Side-chain edits in a minibinder against a SWIM-type domain-containing protein

The site on this SWIM-type domain-containing protein mixes positive charge with exposed hydrophobic surface. It is built mostly from loops, where arginines and lysines lie beside tryptophan, tyrosine and proline rings and open stretches of backbone. A binder has to cover the rings without leaving the nearby charges and backbone groups short of partners. All structures and outcomes described here are computed, and none has been measured.

Target sequence: MPKRIQRKRTKGWRMPENTVYVGRPTKWGNPYKVTAGKSCSCRSAGECDHMGLSYQDAVDLFKDRMERLKTLGRLDFDTDDLEGKDLACWCPLDQPCHADILLKLVNPPQGKAEG

Starting design, a 66-residue minibinder: FHMTVQDIMDLMGISQDEAEDYANLFEVMLDELGDEVTDDNFEEKFIAYMRRLRDQGILVNPSFLN

A model of the two together, with the target as the first chain:
């Protein structure tokens, strides 16, 4: 089962076999940056509900973008490039990550499309 | 050897925000190439690596490599 890999910054860490990096600046990266914990520059009167994007916010936006582009036939990459591969990014494994969206997108339900 | 965000901004002439992304990519290159990268060749290896990814259509907006 393809899985998400958190890249470690420790000395000697090597990218595992059959693993693709999917963070920015690759085309698979999430353009919606997490900004939670940073102050927003709200210029709207009387309201400051905007604390920036959380991990979940950024992933939700990415999911909507990927689903729309796939439906329109406008994905900017071939899903075969990622199908069956583990996907590496920076996100902690206990946090939402766009790589989870990619895993579901490129690895459809098994048993029907044997190529 | 190590390429900081500032080193990448100086090398590529890009914003700090973009350079942070490419600093992460440099680390990924090290994860893939290992001992092939040395004190004497790491900038050349990184430029070649980025150009290879651009040619494969992997990089977003790589116009600075043109």
């Amino acid at each position: 089962m393809p899985k998400r890999i958190q890249r470690k910054r420790t000395k000697g860490w090597r990218m595992p076999e059959n693993t693709v990096y999917v963070g920015r600046p690759t085309k698979w990266g999430n353009p919606y940056k997490v900004t939670a914990g940073k102050s927003c520059s709200c210029r709207s009167a009387g309201e400051c509900d905007h604390m920036g994007l959380s991990y979940q916010d950024a992933v939700d936006l990415f999911k909507d973008r990927m689903e729309r582009l796939k439906t329109l036939g406008r994905l900017d990459f071939d899903t075969d490039d990622l199908e069956g591969k583990d996907l590496a990014c920076w996100c902690p494994l206990d946090q939402p990550c766009h790589a989870d969206i990619l895993l579901k997108l490129v690895n459809p339900p098994q048993g029907k499309a044997e190529g | 050897f190590h390429m900081t965000v500032q080193d990448i901004m100086d090398l590529m002439g890009i914003s700090q925000d973009e350079a942070e992304d490419y600093a992460n990519l440099f680390e990924v290159m090290l994860d893939e190439l290992g001992d092939e990268v040395t004190d004497d060749n790491f900038e050349e290896k990184f430029i070649a690596y980025m150009r290879r990814l651009r040619d494969q259509g992997i990089l977003v907006n790589p116009s600075f490599l043109n």

The binder's second helix runs along the site from target Lys33 and Arg24, past Pro25 and Tyr21, to Arg7 and Met15. A binder loop, Gly57 to Val60, lies along target Pro25 to Trp28. Every edit is made in the binder, and each trial is compared with the working design, the best one up to that point.

Trial 1 changes isoleucine 58 to phenylalanine. The isoleucine rests against target Thr26 and Trp28 and shares a backbone hydrogen bond with target Lys27. The edit is predicted to be harmless but brings no gain, so it is not kept. The ring preserves the backbone bond and trades target Thr26 for Asp81, while binder Asp17 loses its salt bridge to target Lys33. One hydrophobic side chain seems to serve about as well as the other.

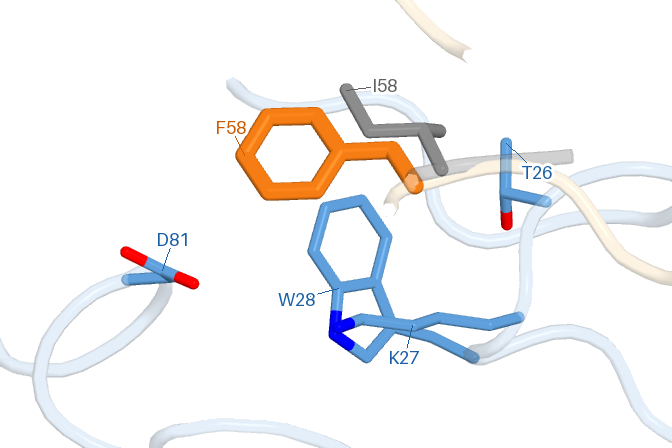
Isoleucine 58 to phenylalanine, with the old side chain in gray, the new one in orange, and target Thr26, Lys27, Trp28 and Asp81 in blue. Here and below, any dashes link polar atoms that lie close in one sampled model; the description keeps to bonds found in a majority of the models.

Trial 2 changes phenylalanine 1 to proline at the binder's N-terminus, which has no lasting contact with the target. The modelled interaction gets stronger, and this becomes the working design. The proline also stays off the target, although binder Asp17 gains a hydrogen bond involving backbone with target Lys33. Any benefit is presumably indirect.

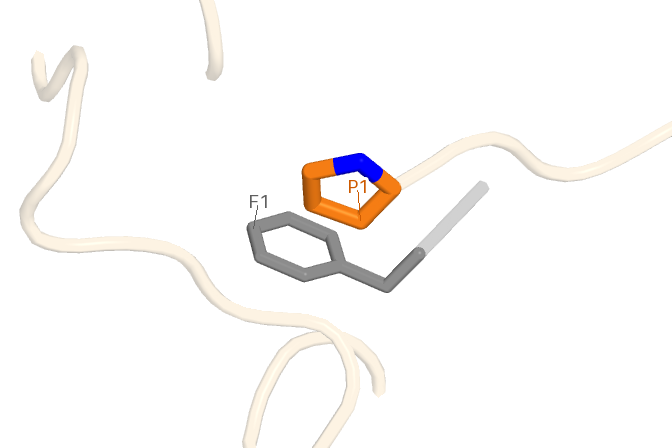
Phenylalanine 1 to proline, with no target residue near enough to draw.

Trial 3 makes the edit of isoleucine 58 to phenylalanine with Pro1 in place. The isoleucine still touches target Thr26 and Trp28 and bonds to the Lys27 backbone. The variant performs about the same in silico, and isoleucine stays. Again the ring exchanges target Thr26 for Asp81, apparently an even trade.

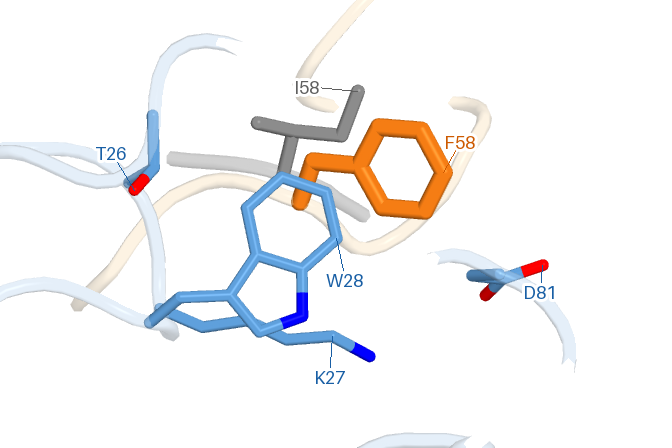
Isoleucine 58 to phenylalanine beside target Thr26, Lys27, Trp28 and Asp81.

Trial 4 combines aspartate 21 to tryptophan, tyrosine 22 to methionine and leucine 59 to valine. All three original residues touch target Pro25, and the aspartate also forms salt bridges with target Arg24 and Lys33. The variant underperforms severely in silico and is dropped. It cannot be placed reliably on the target. Lost charge pairing and disturbed packing around the proline are plausible causes, but the edits cannot be separated here.

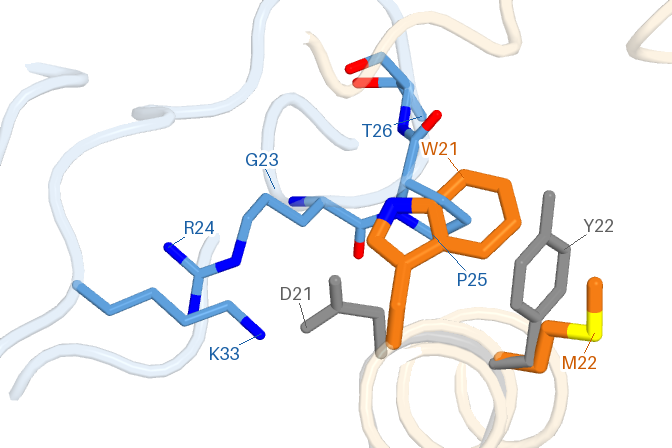
Aspartate 21 to tryptophan and tyrosine 22 to methionine, laid onto the earlier pose near target Arg24, Pro25 and Lys33.

Trial 5 combines leucine 25 to isoleucine, aspartate 31 to lysine and leucine 59 to methionine. Both leucines touch target Pro25, and Leu25 also meets target Tyr21. The aspartate pairs with target Arg7, lies against Trp13 and Met15, and makes backbone hydrogen bonds with Arg14 and Met15. The modelled interaction gets much weaker, and none of the edits is kept. No dependable binding arrangement emerges. A lysine facing arginines could be repelled, though either leucine edit may contribute.

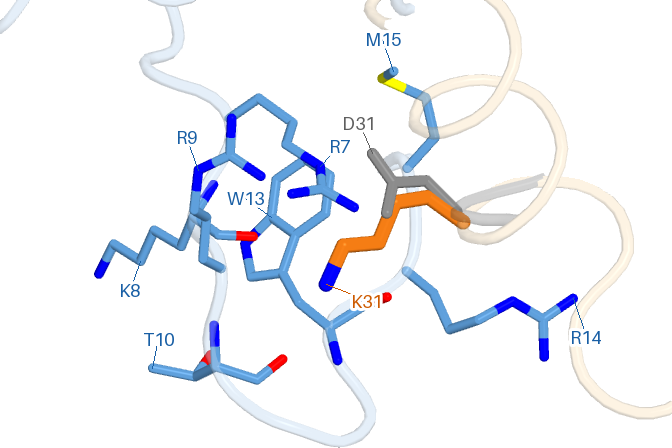
Aspartate 31 to lysine, laid onto the earlier pose near target Arg7, Trp13, Arg14 and Met15.

Trial 6 changes asparagine 24 to aspartate in the second helix, where the asparagine leans on target Trp90. Predicted binding is essentially unchanged, so the working design stands. The aspartate holds that contact and adds a salt bridge to target Arg9. The cost of drawing water away from the charges may offset their attraction.

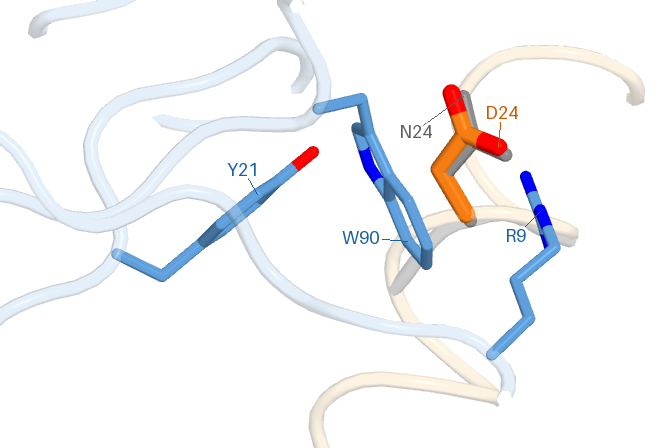
Asparagine 24 to aspartate, with target Arg9, Tyr21 and Trp90.

Trial 7 changes valine 60 to threonine. This loop valine touches target Lys27, and its backbone bonds to that of target Pro25. The edit is predicted to be harmless, with no advantage, and is set aside. The backbone bond survives, while the Lys27 contact goes, as does one between binder Glu32 and target Met15. The backbone may matter more here than the side chain.

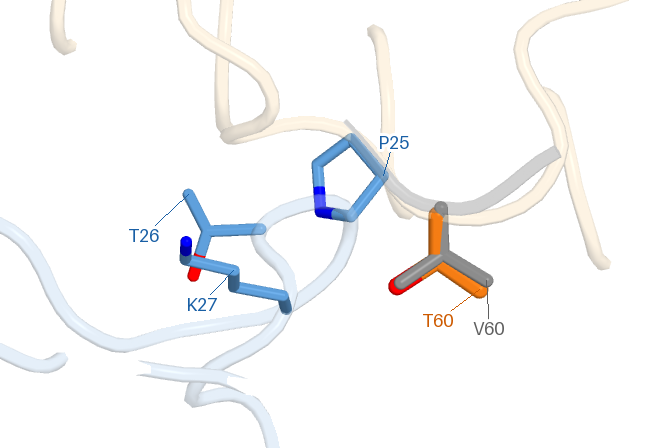
Valine 60 to threonine beside target Pro25, Thr26 and Lys27.

Trial 8 changes valine 60 to alanine, shortening the side chain that meets target Lys27. The modelled interaction holds about level, and valine remains. Alanine gives up that contact but retains the backbone bond to target Pro25, which supports the same reading.

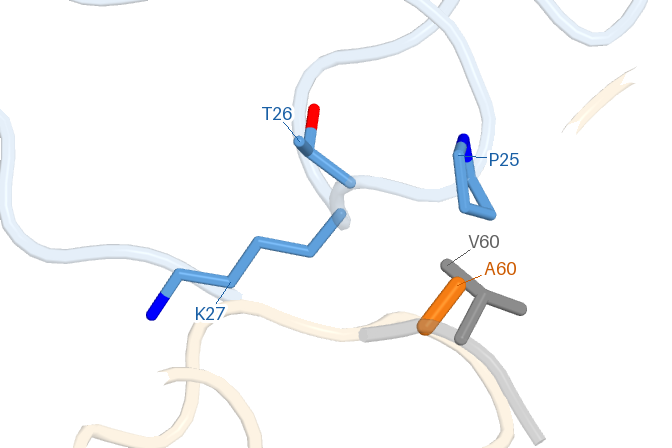
Valine 60 to alanine beside target Pro25, Thr26 and Lys27.

Trial 9 changes glycine 57 to proline, at a loop position that makes a backbone hydrogen bond with target Lys27. The edit is predicted to be very harmful and is rejected. Proline has no persistent target contact, and binder Ile58 leaves target Thr26. Binder Asp17 and Glu32 also lose contacts, although Leu53 now reaches target Thr26 and Trp28. The rigid ring probably rules out a backbone shape that glycine allows.

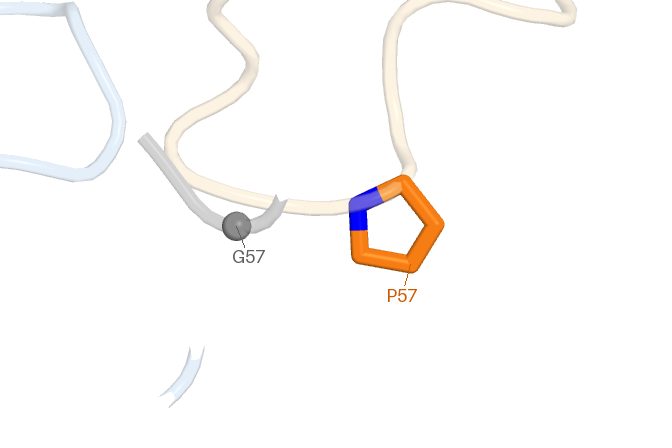
Glycine 57 to proline, with the old binder laid onto the new pose and no target residue near enough to draw.

Trial 10 combines methionine 12 to leucine, aspartate 31 to asparagine and isoleucine 58 to phenylalanine. The methionine, in the first helix, has no regular target partner. The aspartate engages target Arg7 and Trp13 to Met15, and the isoleucine lies along target Thr26 to Trp28. The variant outperforms the working design in silico, and all three edits are carried forward.

Binder Asn31 replaces the salt bridge to target Arg7 with a hydrogen bond and adds another to the target Trp13 backbone, while Phe58 meets target Trp28 and Asp81. Binder Glu27 gains a salt bridge to target Arg9 and loses its backbone bond with Arg7, and binder Asp17 lets go of target Lys33. An amide can both donate and accept hydrogen bonds, which may suit the target's open backbone, but this trial credits no single edit.

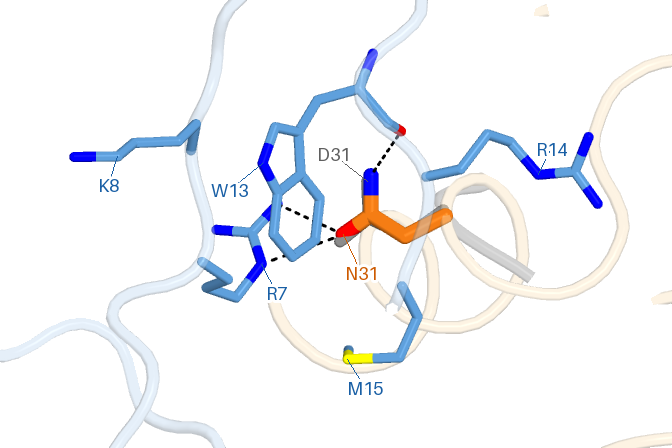
Aspartate 31 to asparagine, with target Arg7, Trp13, Arg14 and Met15.

Trial 11 returns phenylalanine 58 to isoleucine, removing the ring from target Trp28 and Asp81. The two designs are about even in silico, so Phe58 stays. Isoleucine regains target Thr26, and contacts rearrange elsewhere, with binder Glu27 losing its salt bridges and Asp21 gaining one to target Lys33. The preceding gain therefore probably comes from binder Leu12, Asn31 or both.

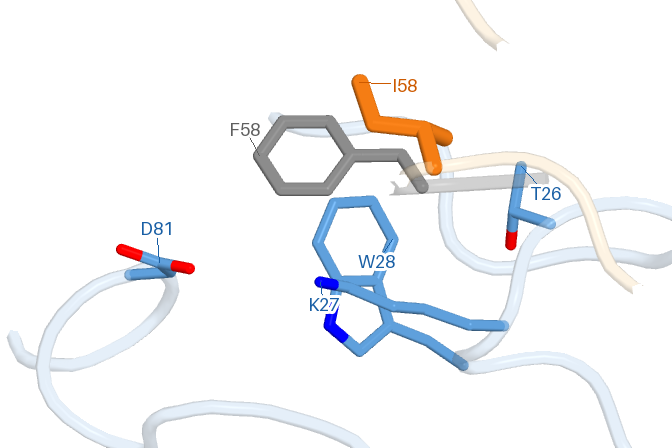
Phenylalanine 58 to isoleucine beside target Thr26, Lys27, Trp28 and Asp81.

Trial 12 combines tyrosine 22 to tryptophan, glutamate 27 to aspartate and valine 60 to leucine. The tyrosine sits against target Pro25, the glutamate bridges target Arg7 and Arg9, and the valine meets target Pro25 and Lys27. The modelled interaction gets weaker, and the set is dropped. Tryptophan and leucine keep the old contacts, but aspartate only grazes target Arg7 and Trp90, and binder Leu59 comes off target Pro25. The shorter acid may fall short of the arginines, though its effect is not isolated.

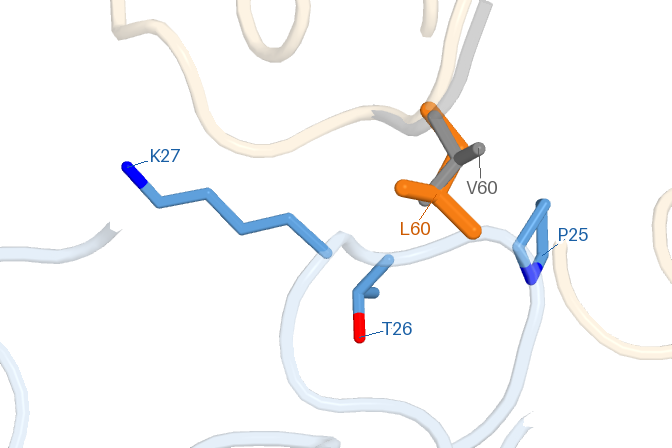
Valine 60 to leucine beside target Pro25, Thr26 and Lys27.

Trial 13 changes aspartate 21 to leucine. The aspartate lies against target Arg24 and Pro25 and pairs with the arginine's charge. Predicted binding falls sharply, and aspartate is retained. The variant has no trustworthy placement on the target. Leucine is similarly branched but nonpolar, which suggests that the carboxylate matters.

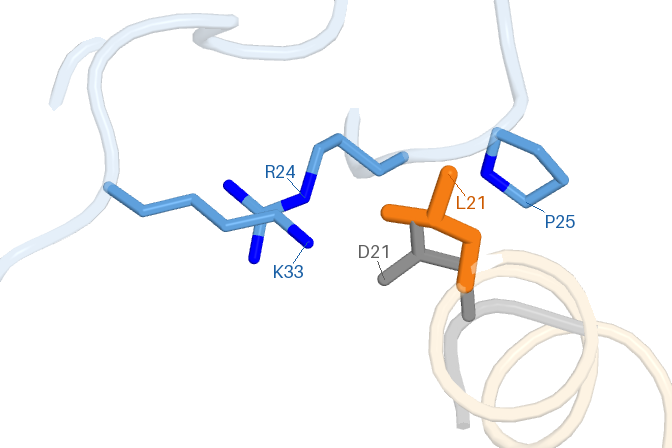
Aspartate 21 to leucine, laid onto the earlier pose near target Arg24, Pro25 and Lys33.

Trial 14 changes serine 63 to tyrosine, in the loop near the binder's C-terminus, where the serine has no sustained target contact. The modelled interaction gets much stronger, and Tyr63 joins the working design. The tyrosine has no sustained contact either, so the interface contacts do not explain the result.

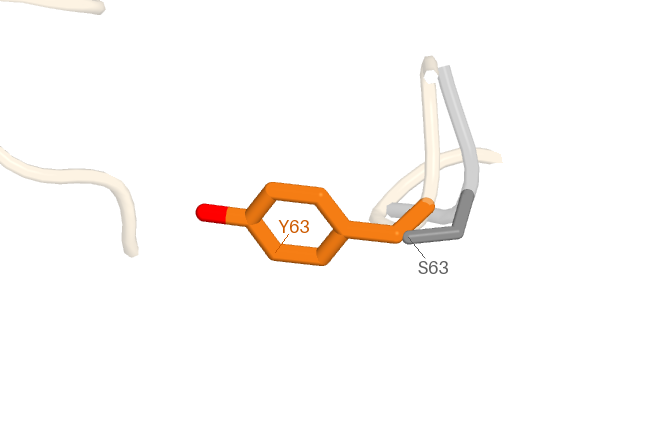
Serine 63 to tyrosine, with no target residue near enough to draw.

Trial 15 combines tyrosine 22 to valine, glutamate 32 to glutamine and phenylalanine 58 to tyrosine. The original residues respectively meet target Pro25, target Arg14 and Met15, and target Lys27, Trp28 and Asp81. Together the edits are predicted to be very harmful, and they are discarded. Valine hardly reaches the proline, glutamine keeps the glutamate's contacts, and the new tyrosine leans on target Lys27 in place of Asp81. Poorer coverage of the proline is a plausible cause, but the other edits may share the blame.

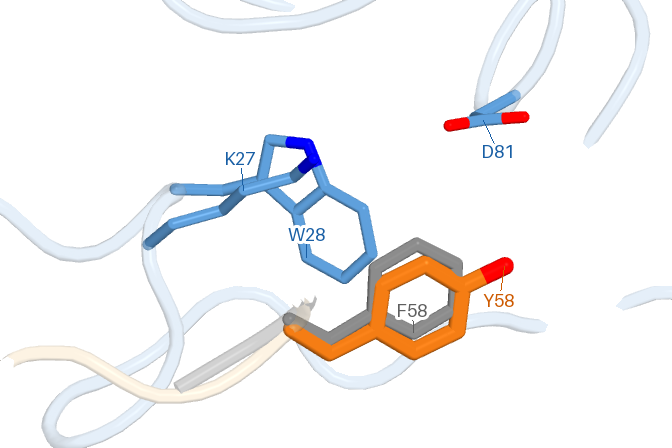
Phenylalanine 58 to tyrosine, with target Lys27, Trp28 and Asp81.

Trial 16 changes aspartate 21 to histidine, replacing the acid that touches target Pro25 and pairs with Arg24. The variant underperforms by a wide margin in silico and is not kept. Its position on the target is too uncertain to read contacts from. A polar ring apparently cannot stand in for the small, negative side chain.

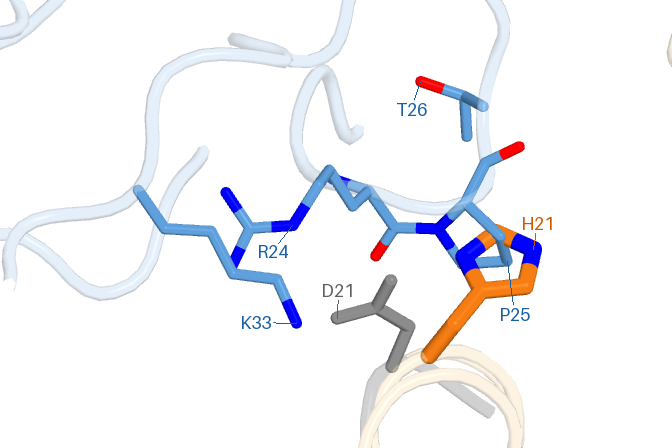
Aspartate 21 to histidine, laid onto the earlier pose near target Arg24, Pro25, Thr26 and Lys33.

Trial 17 changes valine 28 to glutamate, where the second helix rests on target Tyr21. The modelled interaction gets far weaker, so valine stays. Glutamate still touches the tyrosine and forms a salt bridge with target Arg7, but that arginine loses its salt bridge to binder Glu27 and its hydrogen bond to binder Asn31. Binder Leu25 also leaves target Tyr21. Despite some new polar contacts elsewhere, the added charge seems to compete for an occupied arginine and disturb a hydrophobic patch.

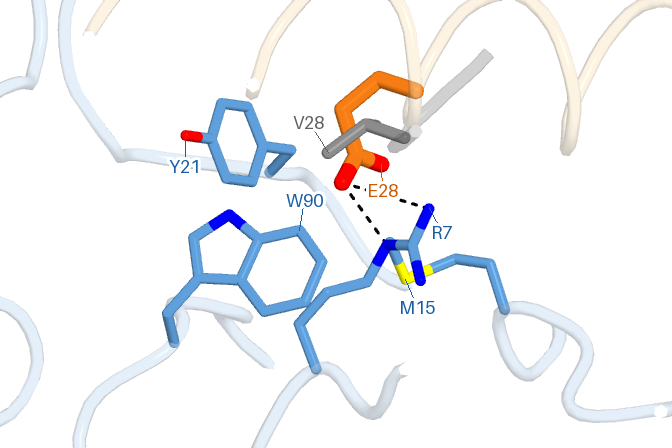
Valine 28 to glutamate among target Arg7, Met15, Tyr21 and Trp90.

Trial 18 changes glycine 34 to proline, in the loop after the second helix, where the glycine only brushes target Arg14. This edit is predicted to be strongly harmful and is left out. The binder shifts, leaving the proline just in reach of target Arg9. Binder Asn31 loses its backbone bonds with target Arg14 and Met15, and binder Leu25 parts from target Tyr21. The turn probably needs a conformation that proline cannot adopt.

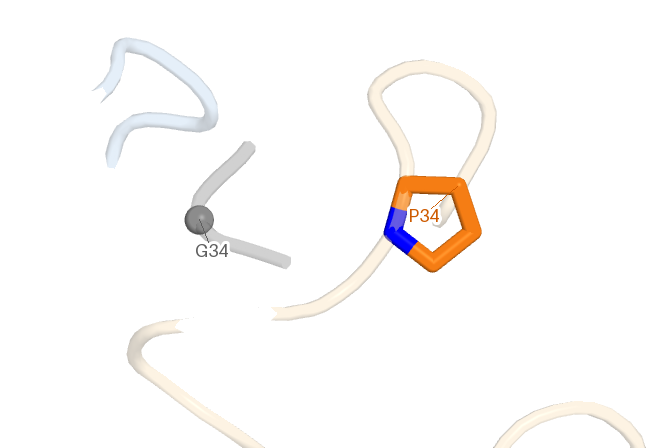
Glycine 34 to proline, with the old binder laid onto the new pose and no target residue near enough to draw.

Trial 19 changes tyrosine 22 to methionine, replacing the ring that sits against target Pro25. The variant underperforms heavily in silico, and tyrosine is retained. Methionine still touches the proline, so contact alone does not account for the loss. A flat, rigid ring may fit the proline better or help support the binder's own fold.

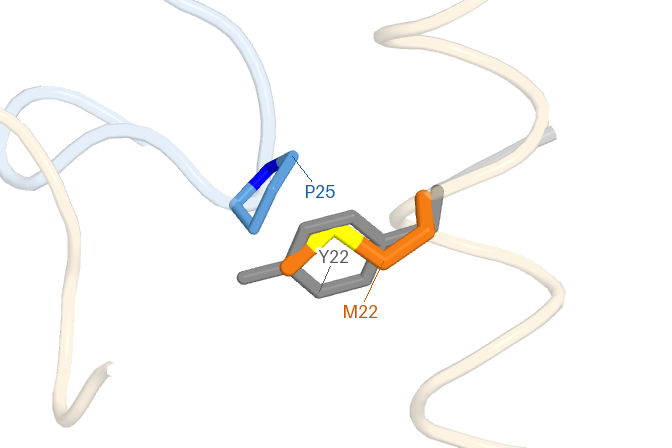
Tyrosine 22 to methionine beside target Pro25.

The best design of the series is the one from trial 14. It carries phenylalanine 1 to proline, methionine 12 to leucine, aspartate 31 to asparagine, isoleucine 58 to phenylalanine and serine 63 to tyrosine. It far outperforms the starting design in silico, and its interface is predicted with confidence.

Final design: PHMTVQDIMDLLGISQDEAEDYANLFEVMLNELGDEVTDDNFEEKFIAYMRRLRDQGFLVNPYFLN

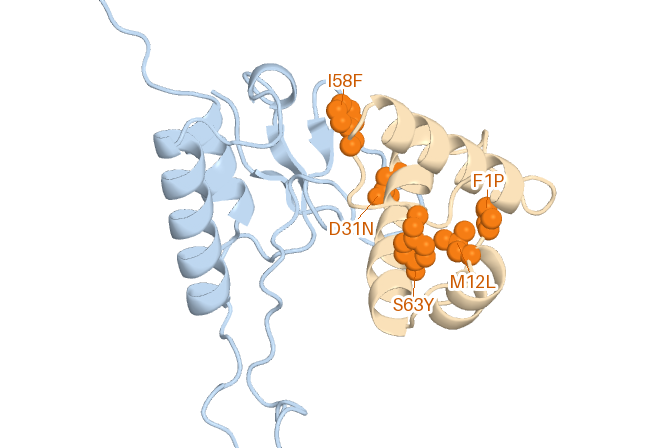
The whole final complex, with the target in pale blue, the binder in pale orange and the side chains that differ from the start as orange spheres.

Against this target, the predictions favor a helix with a hydrophobic centre flanked by polar partners for the arginines. Binder Tyr22, Leu25 and Val28, joined by Leu59, cover target Pro25 and Tyr21, with tyrosine preferred to methionine at position 22. Binder Asp21 supplies a small acid for target Arg24. Binder Glu27 reaches target Arg7 and Arg9, and Asn31 bonds along target Trp13 to Met15, though the evidence for these two comes only from combined edits.

In the binder loop, the predictions favor intact backbone bonds to target Pro25 and Lys27. Position 58 accepts isoleucine or phenylalanine, and position 60 accepts valine, threonine or alanine. Binder Pro1 and Tyr63 are favored too, without a direct contact to explain why. The models argue against proline at binder Gly34 or Gly57, removal of the acid at position 21, and glutamate at position 28, even though it offers a new salt bridge on this positively charged surface.